Mutating a minibinder against a Parcubacteria carbonic anhydrase

The target is a carbonic anhydrase from the Parcubacteria group. Its site is a patch of helices and a loop, mixing hydrophobic and polar side chains.

Target sequence: MSDQSSHNSQVLVLMCMDFRFHEQVVEQLKLRGIKTFDLKADAGAVKYLISSEKPAVRDWILENIEIARRLHHINAVILINHLDCGAYGGSASFQSKSEELKFHTEQLKQAKMIVGASFPDLKVGIMFAWLEDGQVTLKEL

Starting binder, 65 residues: QWLLSEEEMFKLFKYLMKEDIGIKDVTREDFEDFLDYLKENMPPDDPDFFKRFKELLKEWVAARQ

Predicted complex (target, then binder):
Amino acid sequence: MSDQSSHNSQVLVLMCMDFRFHEQVVEQLKLRGIKTFDLKADAGAVKYLISSEKPAVRDWILENIEIARRLHHINAVILINHLDCGAYGGSASFQSKSEELKFHTEQLKQAKMIVGASFPDLKVGIMFAWLEDGQVTLKEL
Amino acid sequence: QWLLSEEEMFKLFKYLMKEDIGIKDVTREDFEDFLDYLKENMPPDDPDFFKRFKELLKEWVAARQ
């Protein structure tokens, strides 16, 4: 009987609810060796971690990380935004793909600071996903 | 008001002192001194809060050397 592994998780993964990405992101994380993880899929992913717009959403995300730390013994958090995210208004809200990538990179860096500051004993990774011809590309930042 | 509460700012201060500056053991008194500097140099509704926070932290550290 595995006593410690029954409720253990390597990481909590925060990503967007966007259906286009779920299966392939999960698959690619497993290929990278992240086989046991908690998944939290929220509209906009990190958007409300770094915004004063919805403070209750930020609090809930942080509480979920704390729950996973205490009950599932995670040692890391992975934050994932994606191109053409509806919560940010989609790609149409940006002047170019270059500006959209730059914007999401900054969002992820700020979210990393908030999570890292709140949980100094956890490793925090940031990743970005986009879709080309039905194939998701997941990149570590 | 401010994007982050004072306690959230203290956590961010400790994190960035460790990660960006390399100083692990900061005190509440250190933070309160920095917070005074921050409030003198940044408005509460600054749209670039995180960028300015980091810039002011580096300036504050340099001024203490």
């Amino acid at each position: 009987m595995s006593d410690q592994s029954s409720h253990n998780s390597q990481v909590l993964v925060l990503m967007c609810m966007d259906f286009r990405f779920h299966e392939q992101v999960v698959e690619q994380l497993k290929l990278r060796g992240i086989k046991t993880f908690d998944l939290k899929a929220d509209a906009g992913a990190v958007k409300y971690l770094i915004s004063s717009e919805k403070p209750a959403v930020r609090d809930w995300i942080l509480e979920n990380i704390e729950i996973a730390r205490r009950l599932h013994h995670i040692n890391a958090v992975i934050l994932i935004n994606h191109l053409d995210c509806g919560a940010y208004g989609g790609s149409a809200s940006f002047q170019s793909k270059s500006e959209e990538l730059k914007f999401h990179t900054e969002q992820l860096k700020q979210a990393k600071m908030i999570v890292g500051a709140s949980f100094p004993d956890l490793k925090v990774g940031i990743m970005f996903a986009w879709l080309e011809d039905g194939q998701v590309t997941l990149k570590e930042l | 008001q401010w994007l982050l509460s004072e306690e959230e700012m203290f956590k961010l201060f400790k994190y960035l002192m460790k990660e960006d500056i390399g100083i692990k053991d900061v005190t509440r008194e250190d933070f309160e001194d920095f917070l005074d500097y921050l409030k003198e140099n940044m408005p509460p509704d600054d749209p670039d809060f995180f960028k300015r926070f980091k810039e002011l932290l580096k300036e504050w550290v340099a001024a203490r050397q």

At the start, binder L3 lies against target S51 and S52, binder L4 meets target I114, and binder E8 forms a salt bridge with target R58. The binder's first and third helices cover the target's helical face from Q110 to A117.

All structures and outcomes here are computed rather than measured, with binding judged by scoring the interface of each predicted complex. All mutations are in the binder, and each mutant is compared with its parent, the best design so far.

1. Q: What follows from D to N at position 48 and F to P at position 50? A: The mutant ranks higher and becomes the parent. In a binder loop, D48 has no stable partner, whereas N48 hydrogen bonds to target Q110. In the third helix, P50 keeps target Q110 and I114 but gives up M113, and binder K51 gains a backbone hydrogen bond to Q110. These bonds may outweigh the lost packing, though neither mutation can be credited alone.

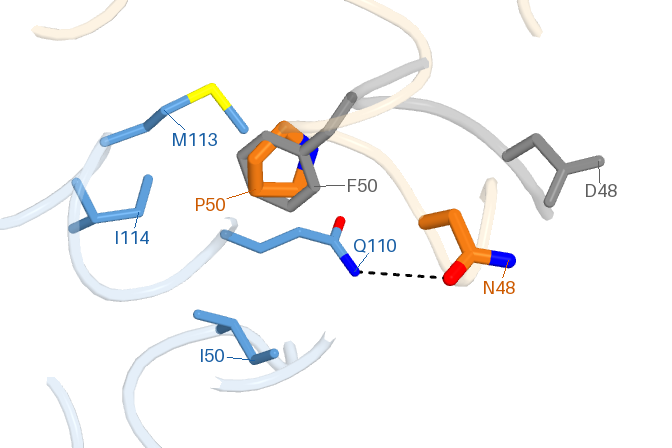
D to N at position 48 and F to P at position 50, with old side chains gray, new ones orange, and target I50, Q110, M113 and I114 blue. In every panel, a dashed line is a polar contact in that particular model; only those that persist from model to model count as bonds in the text.

2. Q: What about N to F at position 48, P to L at position 50 and K to Q at position 51? A: Computed binding goes down, and the parent stays. L50 keeps proline's contacts, but F48 cannot form the side-chain hydrogen bond to target Q110, and Q51 only grazes that residue. Losing these polar links, along with packing around target M113, is the likely cost.

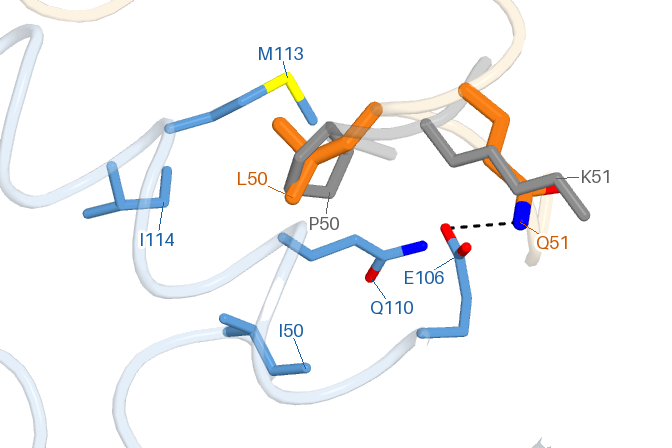
P to L at position 50 and K to Q at position 51, near target E106, Q110, M113 and I114.

3. Q: How does L to F at position 3 fare with D to E at position 20? A: Predicted affinity rises, and both mutations carry forward. In its loop, F3 retains target I50, S51 and S52, and adds packing and a backbone hydrogen bond with R58. Binder Y15 also regains target M113. Position 20 has no lasting contact either way, so the ring's broader surface is the likelier cause.

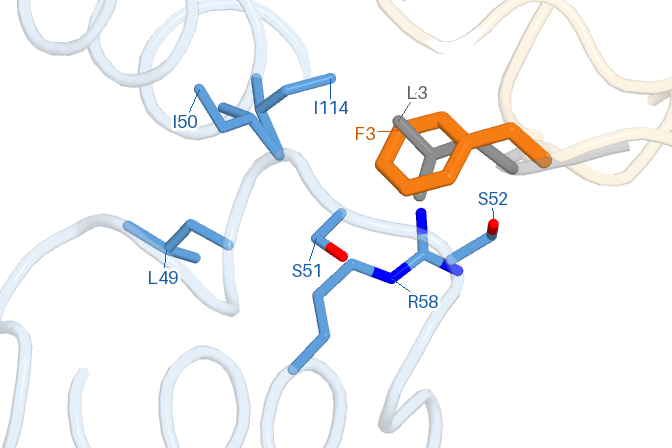
L to F at position 3, among target I50, S51, S52 and R58.

4. Q: What comes of F to H at position 3, E to F at position 8 and L to F at position 12? A: This mutant ranks far lower and is dropped. The more polar H3 keeps the backbone bond but nestles only against target S52, and F8 forfeits the salt bridge to target R58. Both new phenylalanines reach target I114 from the first helix, while the binder shifts and its L4 loses that residue, suggesting crowding.

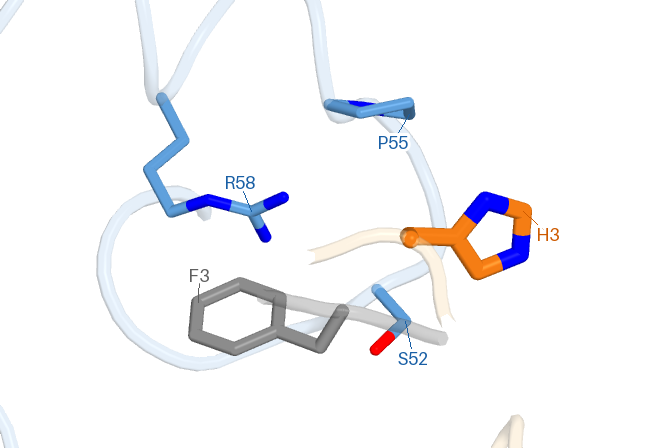
F to H at position 3, near target S52, P55 and R58, with the old binder laid onto the new pose.

5. Q: What is the effect of L to I at position 4 and L to M at position 16? A: Predicted affinity falls steeply, so the parent stands. Loop residue 4 moves from target I114 to R58, while M16, in the first helix, still meets target M113. Isoleucine branches closer to the backbone than leucine, which may keep it from reaching I114.

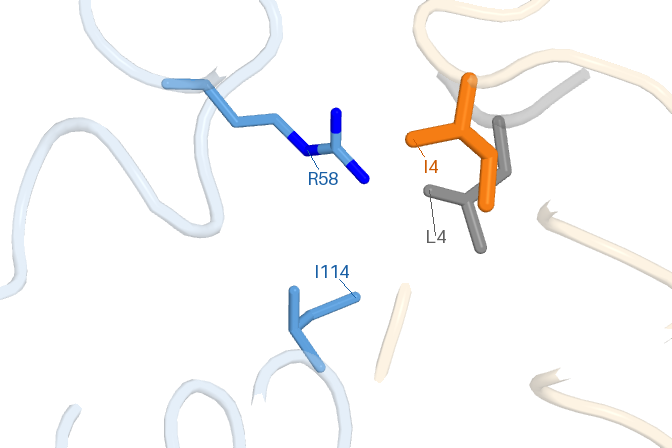
L to I at position 4, with target R58 and I114.

6. Q: Where do Y to Q at position 15 and F to L at position 49 lead? A: The mutant is far inferior by the score and is set aside. The parent's Y15 spreads over target M113, G116 and A117, while its F49 only brushes Q110. The mutant cannot be placed reliably, so the loss of tyrosine's flat ring is only a plausible explanation.

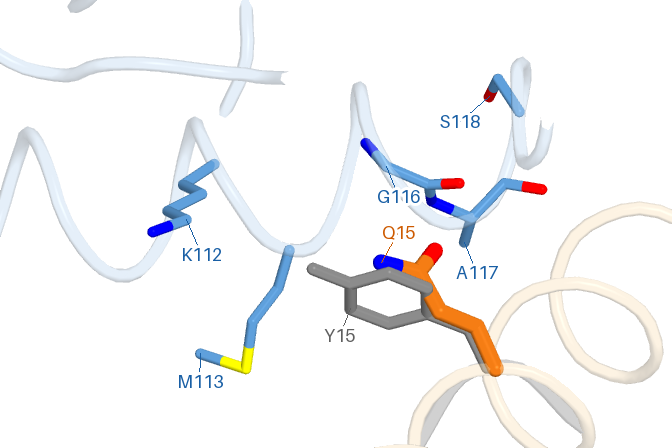
Y to Q at position 15, laid onto the parent's pose beside target M113, G116 and A117.

7. Q: What happens with E to P at position 8, K to L at position 11 and F to Y at position 49? A: Computed binding goes down sharply, and none is kept. Of the old residues, only E8 has a substantial contact, its salt bridge to target R58. Proline removes that charge and may distort the first helix, but the modelled arrangement is too uncertain to tell.

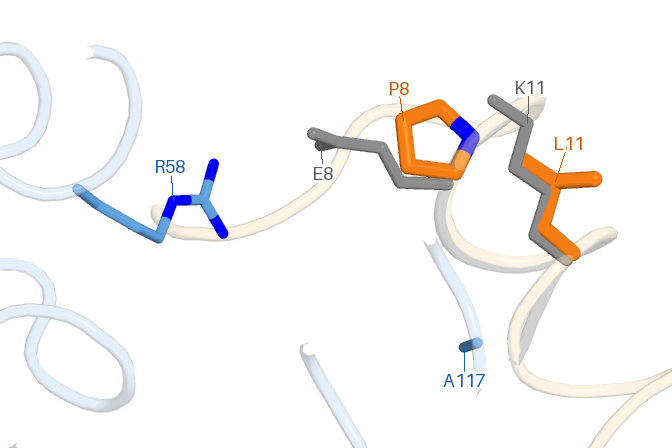
E to P at position 8 and K to L at position 11, laid onto the parent's pose near target R58 and A117.

8. Q: How about L to Q at position 12 and P to H at position 50? A: The pair ranks much lower, leaving the parent in place. Binder L12 normally rests on target M113 and A117, and P50 on Q110 and I114. Polar replacements probably suit this largely hydrophobic face poorly, although no dependable structure emerges.

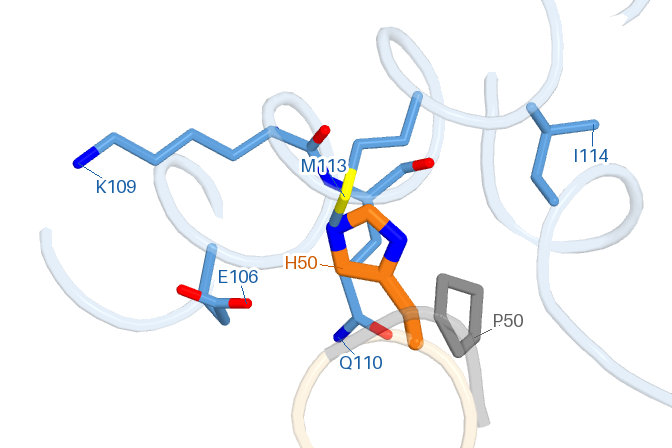
P to H at position 50, laid onto the parent's pose near target Q110, M113 and I114.

9. Q: What do E to Q at position 8 and L to F at position 12 do? A: Predicted affinity falls a long way, and both are discarded. Neutral Q8 loses the salt bridge to target R58. F12 still meets target M113 and A117, but binder L16 loses M113, perhaps displaced by the ring. Either change could be responsible.

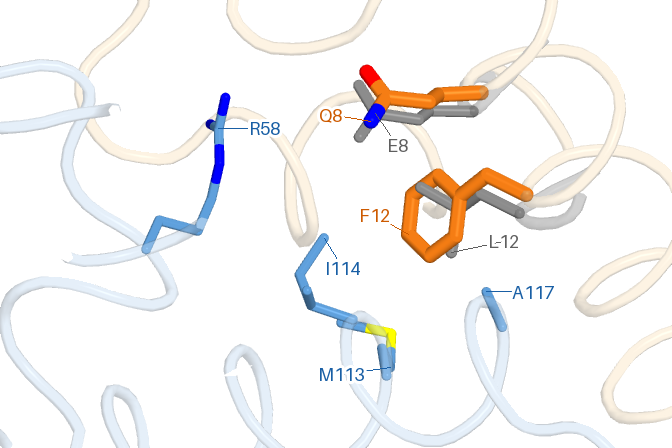
E to Q at position 8 and L to F at position 12, with target R58, M113, I114 and A117.

10. Q: What results from F to Y at position 3 and L to V at position 4? A: By the score this mutant is greatly inferior, and the parent remains. Y3 hydrogen bonds to the backbone of target I50, but loses the packing there and the backbone bond to R58. The shorter V4 leaves target I114 and merely skims R58. The new bond apparently cannot repay those losses.

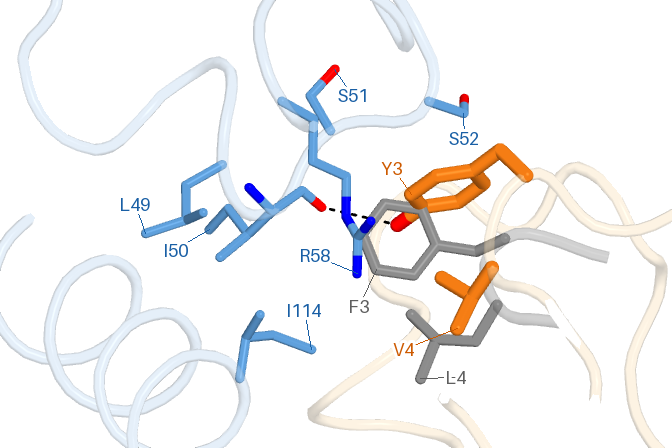
F to Y at position 3 and L to V at position 4, near target I50, S51, S52, R58 and I114.

11. Q: How do K to I at position 11 and Y to W at position 15 fare? A: They rank far lower and are not retained. Binder K11 hardly reaches target A117, whereas Y15 lies closely against the target helix. Tryptophan may be too bulky there, but the mutant's placement is too doubtful for contacts to explain the result.

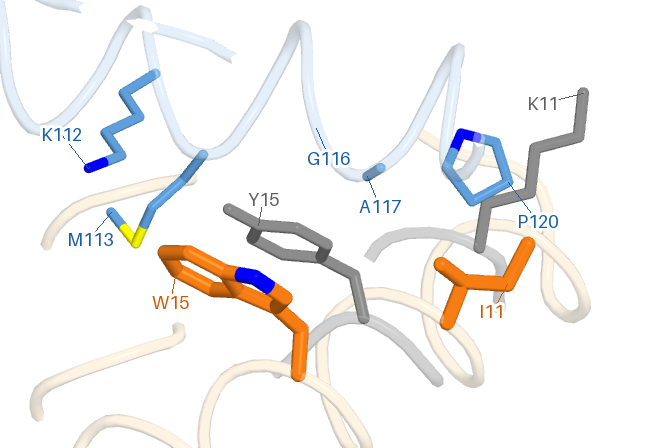
K to I at position 11 and Y to W at position 15, beside target M113, G116 and A117.

12. Q: What about F to R at position 3 with K to Y at position 11? A: Computed binding goes down heavily, and the parent is unchanged. No trustworthy binding mode appears. Arginine would replace the ring against target I50 with a positive charge near target R58, so repulsion is a reasonable guess.

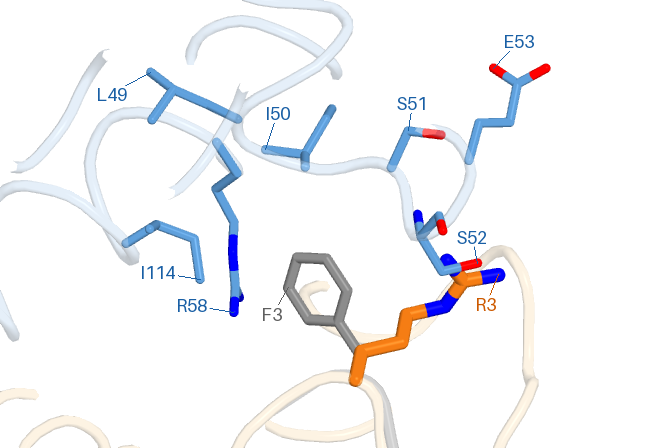
F to R at position 3, laid onto the parent's pose among target I50, S51, S52 and R58.

13. Q: What follows from L to Y at position 4 and F to G at position 49? A: Predicted affinity falls markedly, so neither carries forward. The new contacts cannot be read with confidence. Tyrosine may not fit where leucine meets target I114, and glycine may loosen the binder's third helix near target Q110.

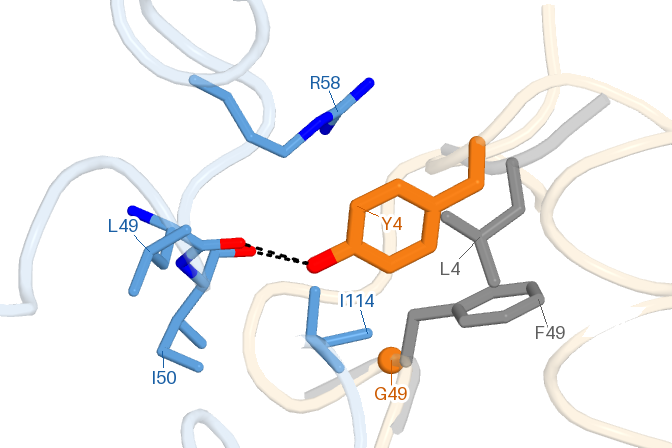
L to Y at position 4 and F to G at position 49, with target L49, I50, R58 and I114.

14. Q: What happens with D to E at position 30, P to A at position 43 and K to L at position 54? A: The mutant is superior by the score and becomes the parent. Positions 30, in the second helix, and 43, in a loop, have no stable target contact before or after. L54 touches target M113 more lightly than lysine does, binder P50 now reaches M113, and binder K51 loses packing against target E106. These small rearrangements do not clearly explain the gain.

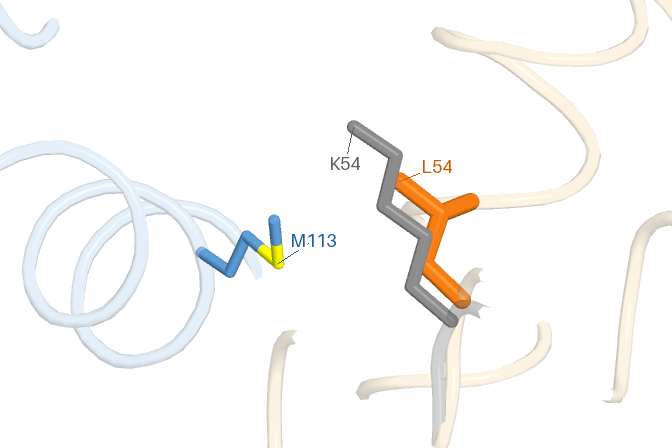
K to L at position 54, beside target M113.

15. Q: Where do F to D at position 3 and K to R at position 11 lead? A: This mutant ranks far lower and is dropped. Small, charged D3 loses the ring's packing and the backbone bond, keeping only faint contact with target S52 and R58. Position 11 stays marginal at target A117, which points to position 3 as the probable cause.

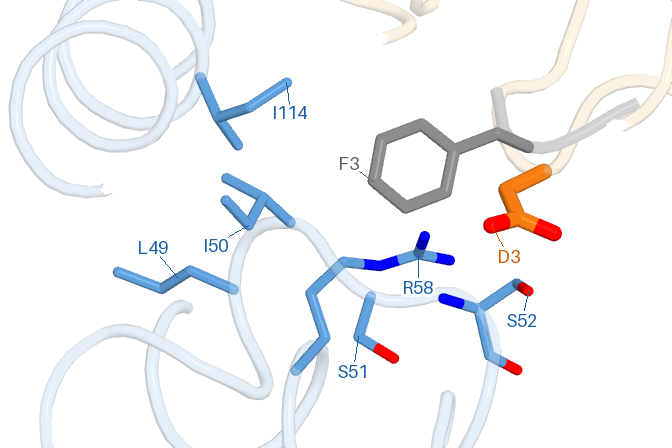
F to D at position 3, among target I50, S51, S52 and R58.

16. Q: What comes of F to L at position 3 and E to Q at position 8? A: Computed binding goes down, and the parent holds. L3 keeps all of phenylalanine's partners, and in this parent E8 already just grazes target R58, as does Q8. The contacts leave the decline unexplained, though leucine may fill the space less fully.

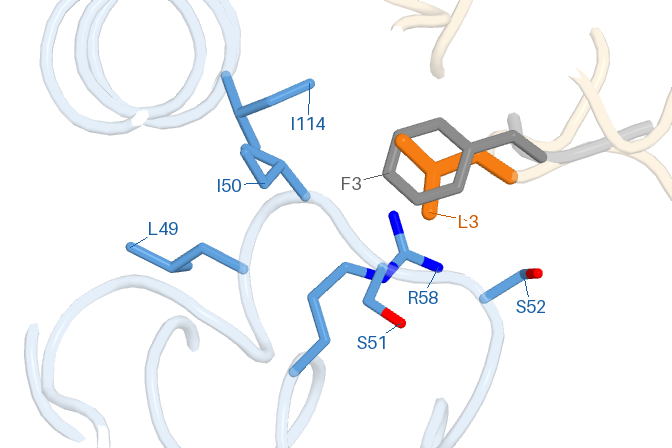
F to L at position 3, near target I50, S51, S52 and R58.

17. Q: How about F to A at position 3, D to E at position 36 and P to I at position 50? A: Predicted affinity falls sharply, and the parent is kept. A3 retains only the backbone bond to target R58, and position 36 stays out of contact. Binder I50 keeps proline's partners, but N48 and K51 lose their hydrogen bonds to target Q110. Binder E8 regains its salt bridge, close to the like charge of target D59, which apparently does not compensate.

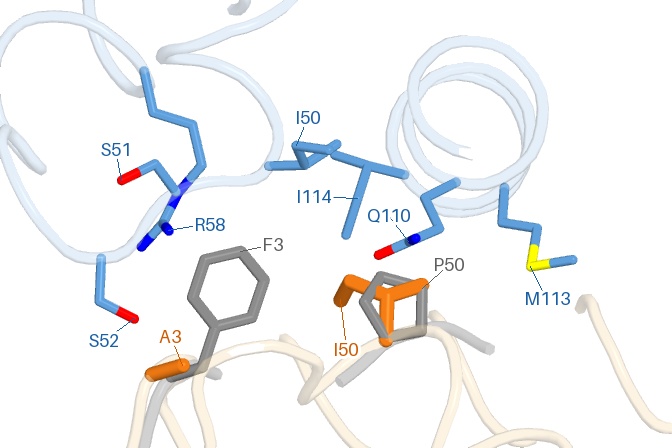
F to A at position 3 and P to I at position 50, with target I50, R58, Q110, M113 and I114.

The best design overall is mutant 14, which also carries the mutations of mutants 1 and 3. It ranks far higher than the start, and its interface is predicted with confidence.

Final sequence: QWFLSEEEMFKLFKYLMKEEIGIKDVTREEFEDFLDYLKENMAPDDPNFPKRFLELLKEWVAARQ

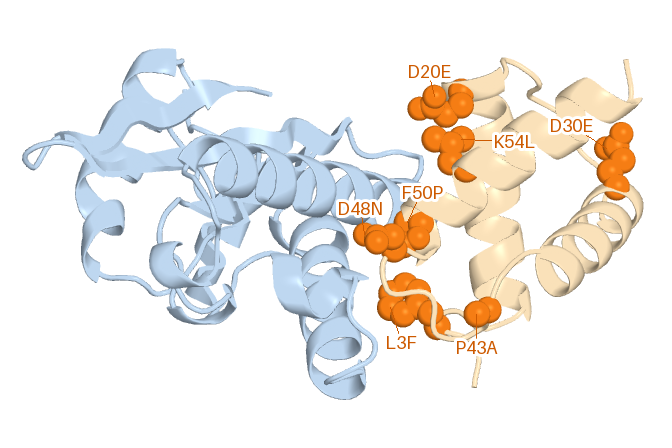
The final complex, with the target pale blue, the binder pale orange and side chains that differ from the start as orange spheres.

Every mutant combines mutations, so preferences at single positions are inferences. The predictions favor a large hydrophobic residue at binder position 3, preferably phenylalanine, against target I50, S51, S52 and R58, with leucine at position 4 reaching target I114. They favor binder L12, Y15 and L16 across target M113, G116 and A117. Around target Q110, they favor a compact proline at position 50 and hydrogen bonds from binder N48 and K51, the latter also forming a salt bridge with target E106. The salt bridge from binder E8 appears dispensable, since the best design lacks it.

The predictions disfavor tiny, charged or more polar residues at position 3, and isoleucine, valine or tyrosine at position 4. They also weigh against glutamine or added bulk at positions 12 and 15, and against mutations that break the hydrogen bonds to target Q110.